# Reading an Interface: A Minibinder Against a DUF1642 Domain-Containing Protein

A phenylalanine on one of the target's strands offers a binder a broad aromatic face, with a lysine two residues further along. The target is a DUF1642 domain-containing protein, and the binder is a 77-residue minibinder. Both the structures and the outcomes here are computed by a model that scores predicted interfaces; nothing has been measured.

Target sequence: MKLSDLKTGMWAKTRDGCMYLVLRDHVSIGDGIFIDNSGFLKFKNYNDEMIDVDSTEYDIIEVFIPYLDTYTLNGDVLTSIWKRKQKPELTPFEKEFLKALKPEYRNGWIARDKGGDLYAYDREPIKNELGWVSRYCYKISDFANFPLFSRESFTWCQWEDEEPWYIPDLLKEV

Starting binder, the first reference: PRRDEEPKAMTLIAELDEDGNILRVIIELSEEGGSLSAAEIARIALEALRAEQNNDVERLREIARENGVPLPEVVVN

The predicted pose of the binder on its target:
Amino acid sequence: MKLSDLKTGMWAKTRDGCMYLVLRDHVSIGDGIFIDNSGFLKFKNYNDEMIDVDSTEYDIIEVFIPYLDTYTLNGDVLTSIWKRKQKPELTPFEKEFLKALKPEYRNGWIARDKGGDLYAYDREPIKNELGWVSRYCYKISDFANFPLFSRESFTWCQWEDEEPWYIPDLLKEV
Amino acid sequence: PRRDEEPKAMTLIAELDEDGNILRVIIELSEEGGSLSAAEIARIALEALRAEQNNDVERLREIARENGVPLPEVVVN
């Protein structure tokens, strides 16, 4: 979802946890605002990825529409339609494991299939009904029998994820 | 946390068809010429958008009147 996809009547959640009504009006040169009870955030302060150019606490992390397509007043239920994918905090083991992969997989993607098996991919995989499809894969879950490989490792990587995890981004320092 | 300039004035523009149905409501905001709070602007906007959804021109006119907000009506062919 991009900034250009936001429409009047949507709600946006910022990284600091605040909820804003989206008002997108053509009077302001294609600009819009996020408004709540205390103030405004202006679209001009955001890039197309909905990241605030000055302050990370105002990054948009989730977007909602009113339930049943009605504009919400008090008490209405909001339906989440987009959520920013958060980078997990890796354990020391998880970091070293990913760093030790062959370069083609270390510079690739990690994902879990429906059966719970974890794989690394050298090309971005595409999700189907049962798993992920790519040119080549390496089954990480084969290490589950080693004493040092915990069942709790890589639990943040789930079948329910809509996208695979890009390993270089996971290993990127602050 | 900084919130820059705050809109204080609001105009609702009703785009209507030839039969008087609401095609859309346009919300204009200005930093000058009014004294509306952010809370009032958000409430009026939501009420106006609900009136638009319900194709309720009379409700839209009532919202504008009750809040002292201009409501120019424009017929679009």

The phenylalanine is the target's Phe40 and the lysine its Lys42. In the starting model, the binder's N-terminal loop lies over both. Helix 1 of the binder covers an oily strand surface that includes the target's Leu21, Leu23 and Ile35, and its far end reaches Thr8 and Tyr71 in target loops. Each variant below is compared with the reference of the moment, which changes only when a variant ranks higher.

## 1. Asp4 to Asn and Leu49 to Glu

**Problem.** Binder Asp4, in the N-terminal loop, has no steady target contact. Binder Leu49, late in helix 1, rests against the target's Thr8. What happens when both mutations are made together?

**Solution.** Predicted affinity decreases, so the reference stays. Asn4 comes only loosely near the target's Ser38, Phe40 and Leu41, while Glu49 still touches Thr8. The contacts at these two positions do not explain the drop; a negative charge replacing an oily side chain at 49 is one possible cause.

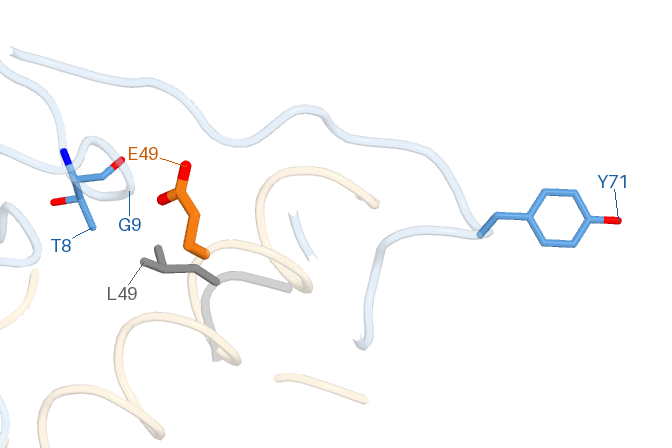
Close-up of Leu49 to Glu, with the old side chain gray, the new one orange and the target's Thr8, Gly9 and Tyr71 blue. Dashes in these pictures mark polar contacts in a single prediction; the discussion ignores those that don't recur across predictions.

## 2. Arg2 to Pro and Gln53 to Arg

**Problem.** Binder Arg2, near the N-terminus, sits loosely by the target's Tyr58. Binder Gln53, near the end of helix 1, packs against the target's Tyr71. Does this pair help or hurt?

**Solution.** The variant ranks higher in predicted binding and becomes the new reference. Pro2 is no closer to Tyr58 than Arg2 was. Arg53 keeps Tyr71, adds Asp69 and hydrogen-bonds to the backbone of the target's Leu68. The longer, positively charged side chain beside an acidic residue is a likely contributor, though the two mutations were not separated.

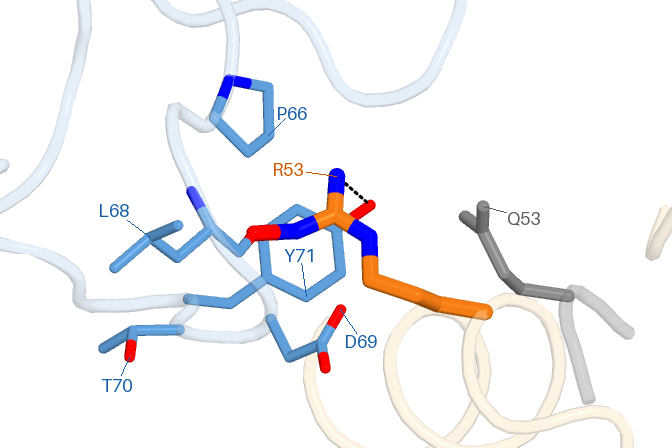
Close-up of Gln53 to Arg, with the target's Pro66, Leu68, Asp69, Thr70 and Tyr71.

## 3. Ala45 to Arg

**Problem.** Binder Ala45, in the middle of helix 1, packs on the target's Leu23. Can this small residue be exchanged for a long, charged one?

**Solution.** Predicted affinity decreases by a large margin, and the reference is kept. Arg45 touches the target's Leu21 and Leu23, but binder Leu29 loses its contact with the target's Ile33. The likely reason is that a bulky charged group fits poorly where a small one met oily leucines.

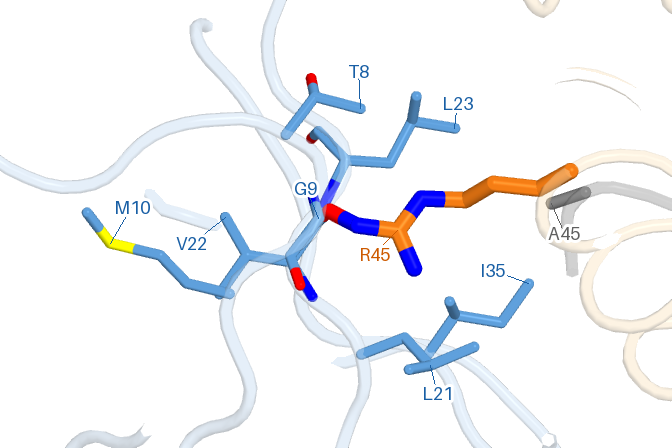
Close-up of Ala45 to Arg, with the target's Thr8, Gly9, Met10, Leu21, Val22, Leu23 and Ile35.

## 4. Ala42 to Lys

**Problem.** Binder Ala42, also in helix 1, packs on the target's Ile35. Here too a small residue gives way to a long, positive one. Is the result the same as at 45?

**Solution.** This mutation is predicted to improve binding, and the variant is the new reference. Binder Lys42 keeps Ile35, adds the target's Trp11 and Asp36, and hydrogen-bonds to Asn37 and to the backbone of Leu73. Its length and its positive charge near acidic Asp36 probably both help.

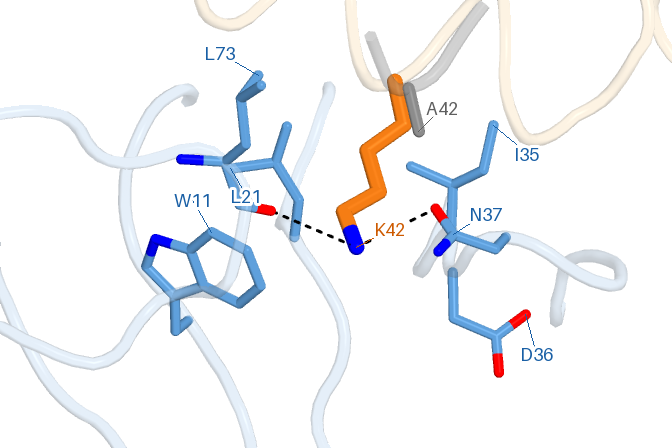
Close-up of Ala42 to Lys, with the target's Trp11, Leu21, Ile35, Asp36, Asn37 and Leu73.

## 5. Glu5 to Asp

**Problem.** Binder Glu5, in the N-terminal loop, hydrogen-bonds to the target's Lys42 through its backbone. Does shortening the side chain matter?

**Solution.** Predicted binding is unchanged, and the reference stands. Asp5 makes the same backbone hydrogen bond. The charge is also the same, which may be why so little happens.

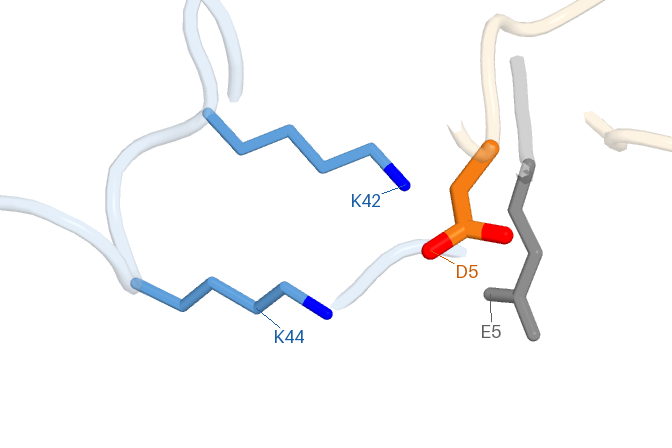
Close-up of Glu5 to Asp, with the target's Lys42 and Lys44.

## 6. Pro7 to Val and Glu31 to Ser

**Problem.** Binder Pro7 packs on the target's Phe40. Binder Glu31, in the loop after strand 2, touches the target's Ile29 and forms a salt bridge with its Lys42. What does it cost to lose that charge while changing the loop?

**Solution.** Nothing noticeable: predicted affinity holds steady, and the reference does not move. Val7 covers both Ile29 and Phe40, while Ser31 has no steady contact. Binder Glu6 gives up Phe40 and takes over a salt bridge with the target's Lys42, which may make up for the lost one.

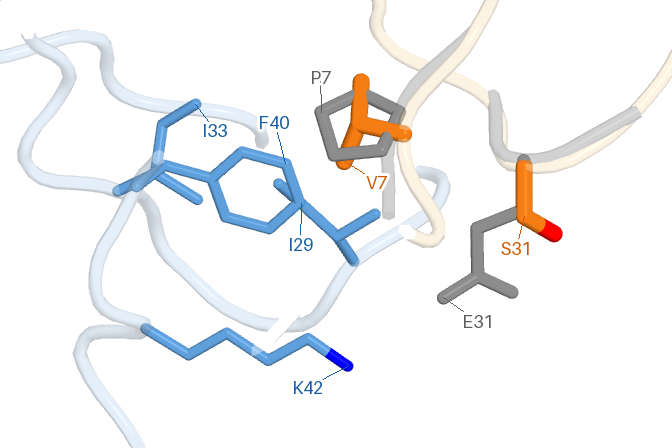
Close-up of Pro7 to Val and Glu31 to Ser, with the target's Ile29, Ile33, Phe40 and Lys42.

## 7. Lys42 to Gln and Leu49 to Arg

**Problem.** Binder Lys42 has the contacts described in variant 4. Binder Leu49 now packs on both Thr8 and Tyr71 of the target. How does the pair of mutations fare?

**Solution.** It ranks lower in predicted binding, so the reference is retained. Gln42 touches the target's Leu21, Ile35 and Asp36 and hydrogen-bonds to the backbone of Ile35, but Trp11, Asn37 and Leu73 are lost. Arg49 hydrogen-bonds to the backbone of Thr8 yet lets go of Tyr71. Losing the positive charge near Asp36 may contribute, but the two changes cannot be told apart.

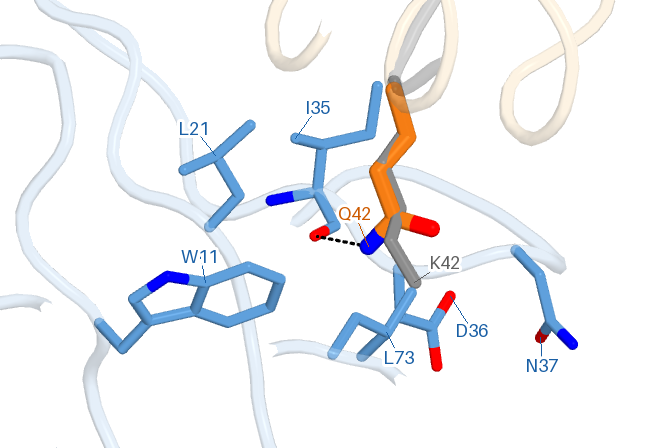
Close-up of Lys42 to Gln, with the target's Trp11, Leu21, Ile35, Asp36, Asn37 and Leu73.

## 8. Glu5 to Arg and Glu6 to Arg

**Problem.** Binder Glu5 makes its backbone hydrogen bond to the target's Lys42, and binder Glu6 packs on Phe40. Both negative charges now become positive, close to a lysine. Is that a problem?

**Solution.** Not according to the model, which gives about the same predicted affinity; the reference carries on. Arg5 is only loosely near Phe40 and Lys42, and Arg6 still packs on Phe40. Side-chain charge at these two positions seems to matter little.

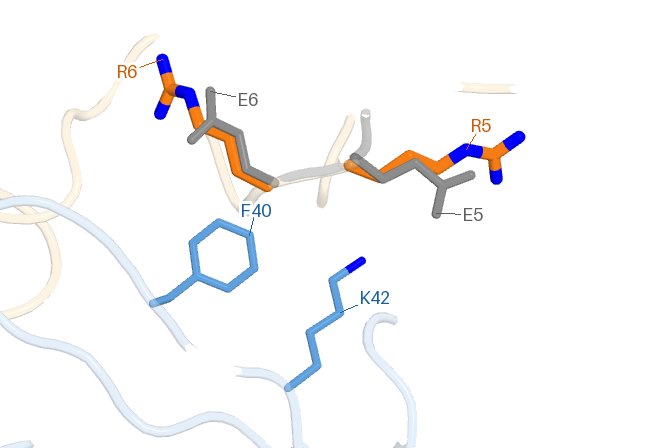
Close-up of Glu6 to Arg and Glu5 to Arg, with the target's Phe40 and Lys42.

## 9. Glu5 to Asp and Ile41 to Val

**Problem.** Glu5 to Asp returns, now joined by a mutation in helix 1, where binder Ile41 packs on the target's Ile35. Does trimming an oily side chain weaken the helix's grip?

**Solution.** Predicted binding is unchanged, and so is the reference. Val41 packs on Ile35 and Phe40. Asp5 drifts to a loose position near Ser38 and Gly39, while binder Asp4 picks up a salt bridge with the target's Lys42. Valine is smaller but still oily, which probably suffices at 41.

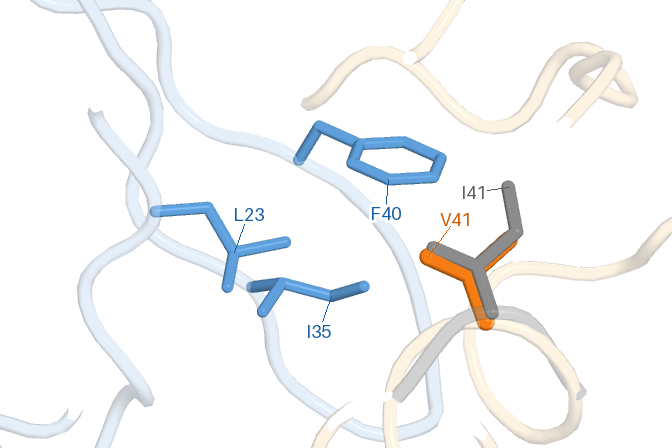
Close-up of Ile41 to Val, with the target's Leu23, Ile35 and Phe40.

## 10. Glu5 to Thr and Lys8 to Leu

**Problem.** Binder Glu5 again offers its backbone hydrogen bond to the target's Lys42. Binder Lys8, at the end of the N-terminal loop, has no steady contact. What follows from making one residue uncharged and the other oily?

**Solution.** Predicted affinity increases, and this variant becomes the reference. Leu8 packs on the target's Ile29 and Phe40, whereas Thr5 is only loosely near Ser38. Binder Arg3 also gains a hydrogen bond to Tyr20 and contact with Asp36. An oily side chain meeting an oily patch is the likelier source of the gain, but the pair was tested only together.

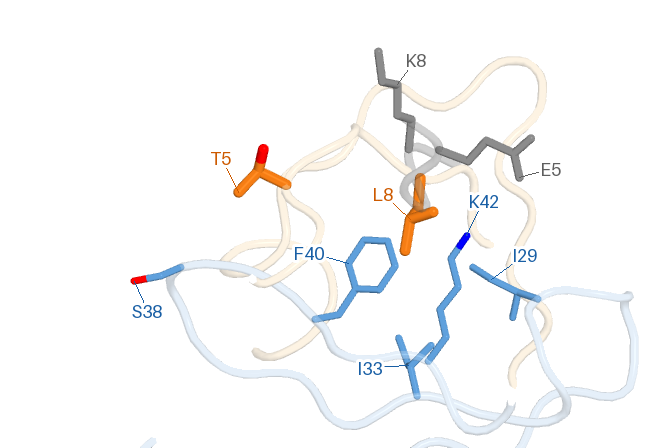
Close-up of Lys8 to Leu and Glu5 to Thr, with the target's Ile29, Ile33, Ser38, Phe40 and Lys42.

## 11. Leu46 to Tyr and Leu49 to His

**Problem.** Binder Leu46, in helix 1, packs on the target's Trp11, Leu21, Tyr71 and Leu73. Binder Leu49 packs on Thr8 and Tyr71. Can two ring-bearing residues replace these leucines?

**Solution.** The exchange is predicted to impair binding, and the reference remains. Tyr46 touches Tyr71, Thr72 and Leu73 but loses Trp11 and Leu21; His49 keeps Tyr71 and loses Thr8. The larger, more polar tyrosine may suit this oily pocket less well, though either mutation could be responsible.

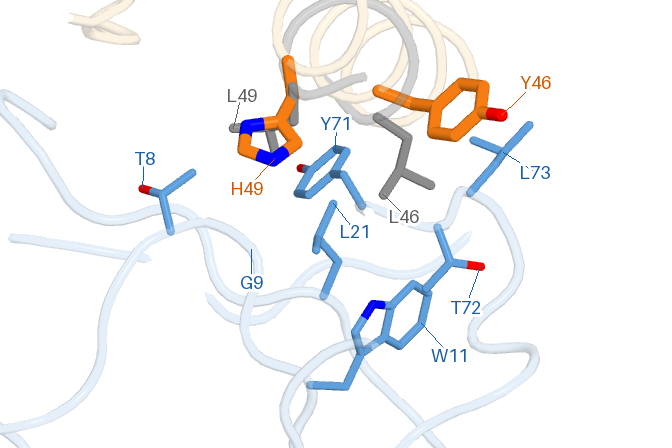
Close-up of Leu46 to Tyr and Leu49 to His, with the target's Thr8, Gly9, Trp11, Leu21, Tyr71, Thr72 and Leu73.

## 12. Arg3 to Val and Arg53 to Tyr

**Problem.** Binder Arg3 hydrogen-bonds to the target's Tyr20, forms a salt bridge with Asp36 and also packs on Gly39 and Leu41. Binder Arg53 forms a salt bridge with Asp69. Both arginines go at once. How much is lost?

**Solution.** Predicted affinity stays level, and the reference is not replaced. Val3 packs on the target's Gly39, Phe40, Leu41 and Tyr58, and Tyr53 still touches Asp69. New oily contacts at 3 may offset the missing salt bridges.

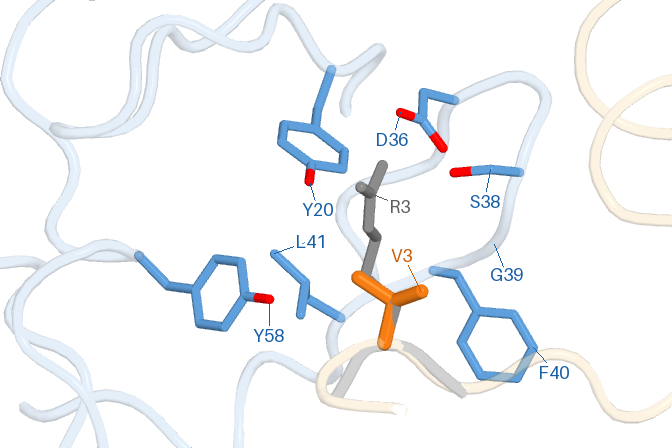
Close-up of Arg3 to Val, with the target's Tyr20, Asp36, Ser38, Gly39, Phe40, Leu41 and Tyr58.

## 13. Leu49 to Lys

**Problem.** Binder Leu49, which packs on the target's Thr8 and Tyr71, is now changed alone. What does a lysine do here?

**Solution.** It leaves predicted binding unchanged, and the reference holds. Lys49 still packs on both residues. Its long carbon chain can plausibly stand in for leucine's oily contact.

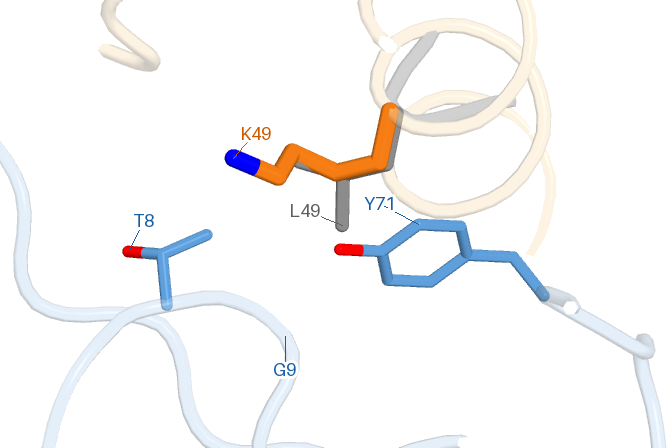
Close-up of Leu49 to Lys, with the target's Thr8, Gly9 and Tyr71.

## 14. Asp4 to Gln and Leu49 to His

**Problem.** In the current reference, binder Asp4 packs on the target's Phe40 and pairs with it backbone to backbone. Binder Leu49 has its usual two partners. What does this combination do?

**Solution.** Predicted affinity decreases, leaving the reference in place. Gln4 keeps everything Asp4 had and adds the target's Lys42. His49 touches Gly9 and Tyr71 but not Thr8. Since nothing is lost directly at 4, the histidine is the likelier weak point, though that is not proven.

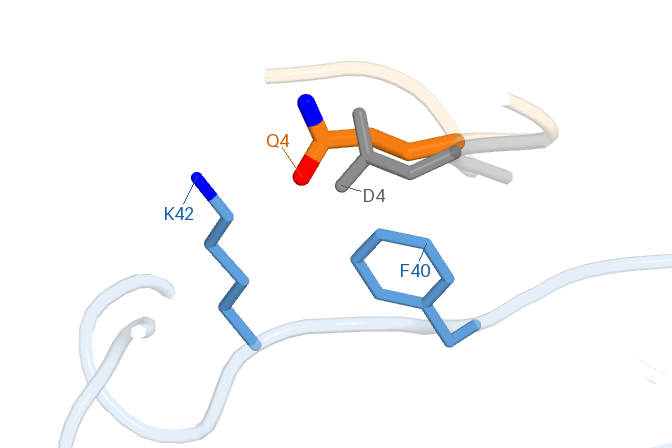
Close-up of Asp4 to Gln, with the target's Phe40 and Lys42.

## 15. Arg43 to Val

**Problem.** Binder Arg43, in helix 1, packs on the target's Leu73. Does it need its length or its charge?

**Solution.** Apparently neither: predicted binding is about the same, and the reference is unaltered. Val43 also packs on Leu73, as an oily side chain reasonably might.

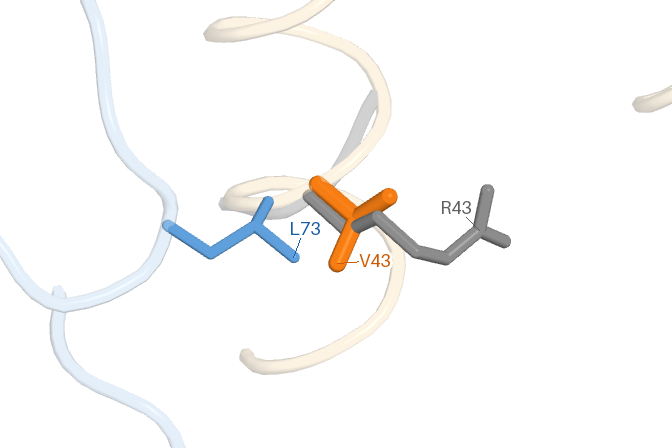
Close-up of Arg43 to Val, with the target's Leu73.

## 16. Asp4 to Trp and Arg53 to Asp

**Problem.** Binder Asp4 has its backbone pairing and its packing on the target's Phe40, and binder Arg53 its salt bridge with Asp69. One mutation brings in a large aromatic ring; the other reverses a charge. Where does the balance fall?

**Solution.** Close to even: predicted affinity is unchanged, and the reference stays. Trp4 keeps the backbone pairing and packs on Phe40 and the target's Lys42. Asp53 sits near Asp69, a like charge, and binder Arg3 loses Tyr20 and Asp36. The added aromatic contact may offset these losses.

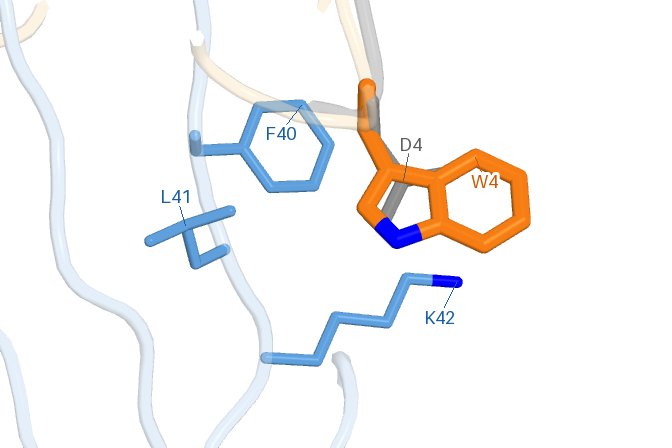
Close-up of Asp4 to Trp, with the target's Phe40, Leu41 and Lys42.

## The best design

The best design overall is variant 10, which carries Arg2 to Pro, Glu5 to Thr, Lys8 to Leu, Ala42 to Lys and Gln53 to Arg. Its predicted binding ranks far higher than the start's, and its interface is modelled with confidence.

Final binder: PPRDTEPLAMTLIAELDEDGNILRVIIELSEEGGSLSAAEIKRIALEALRAERNNDVERLREIARENGVPLPEVVVN

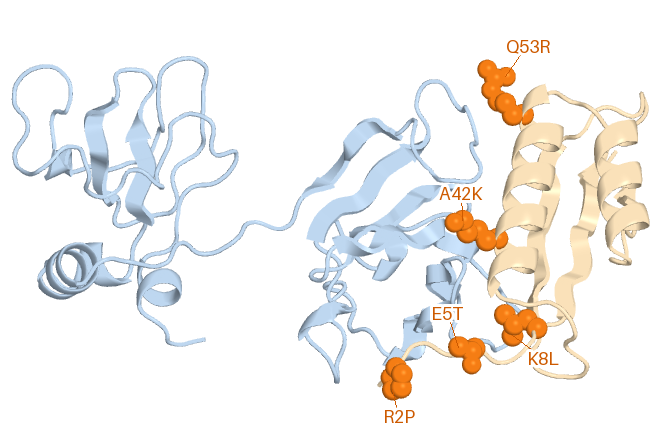
The whole final complex, with the target pale blue, the binder pale orange and the side chains that differ from the start shown as orange spheres.

## What this target wants from a binder

The predictions favor a helix whose side chains are matched to their neighbors one by one. Binder position 45 should stay small beside Leu23, since arginine there brings the largest predicted loss. One turn earlier, position 42 favors a long, positive lysine that reaches Asp36, Asn37 and Trp11; glutamine appears only in a pair that ranks lower.

Position 46 favors leucine against Trp11 and Leu21, although tyrosine was tried only alongside another change. Position 49 accepts leucine or lysine, both of which touch Thr8 and Tyr71. Glutamate, arginine and histidine there all belong to pairs that rank lower, so they are best avoided, with some doubt. Positions 41 and 43 tolerate valine.

In the N-terminal loop, an oily residue at 8 is favored over Ile29 and Phe40. Position 4 pairs with Phe40 through its backbone, so its side chain may have some freedom. Positions 5, 6, 7 and 31 tolerate the changes tried, which suggests that no single charge near the target's Lys42 is essential. Arginines at 3 and 53 make sensible salt bridges with Asp36 and Asp69, yet the paired replacements cost nothing in the model. A salt bridge that looks good in a structure is therefore not always one that the predicted affinity depends on.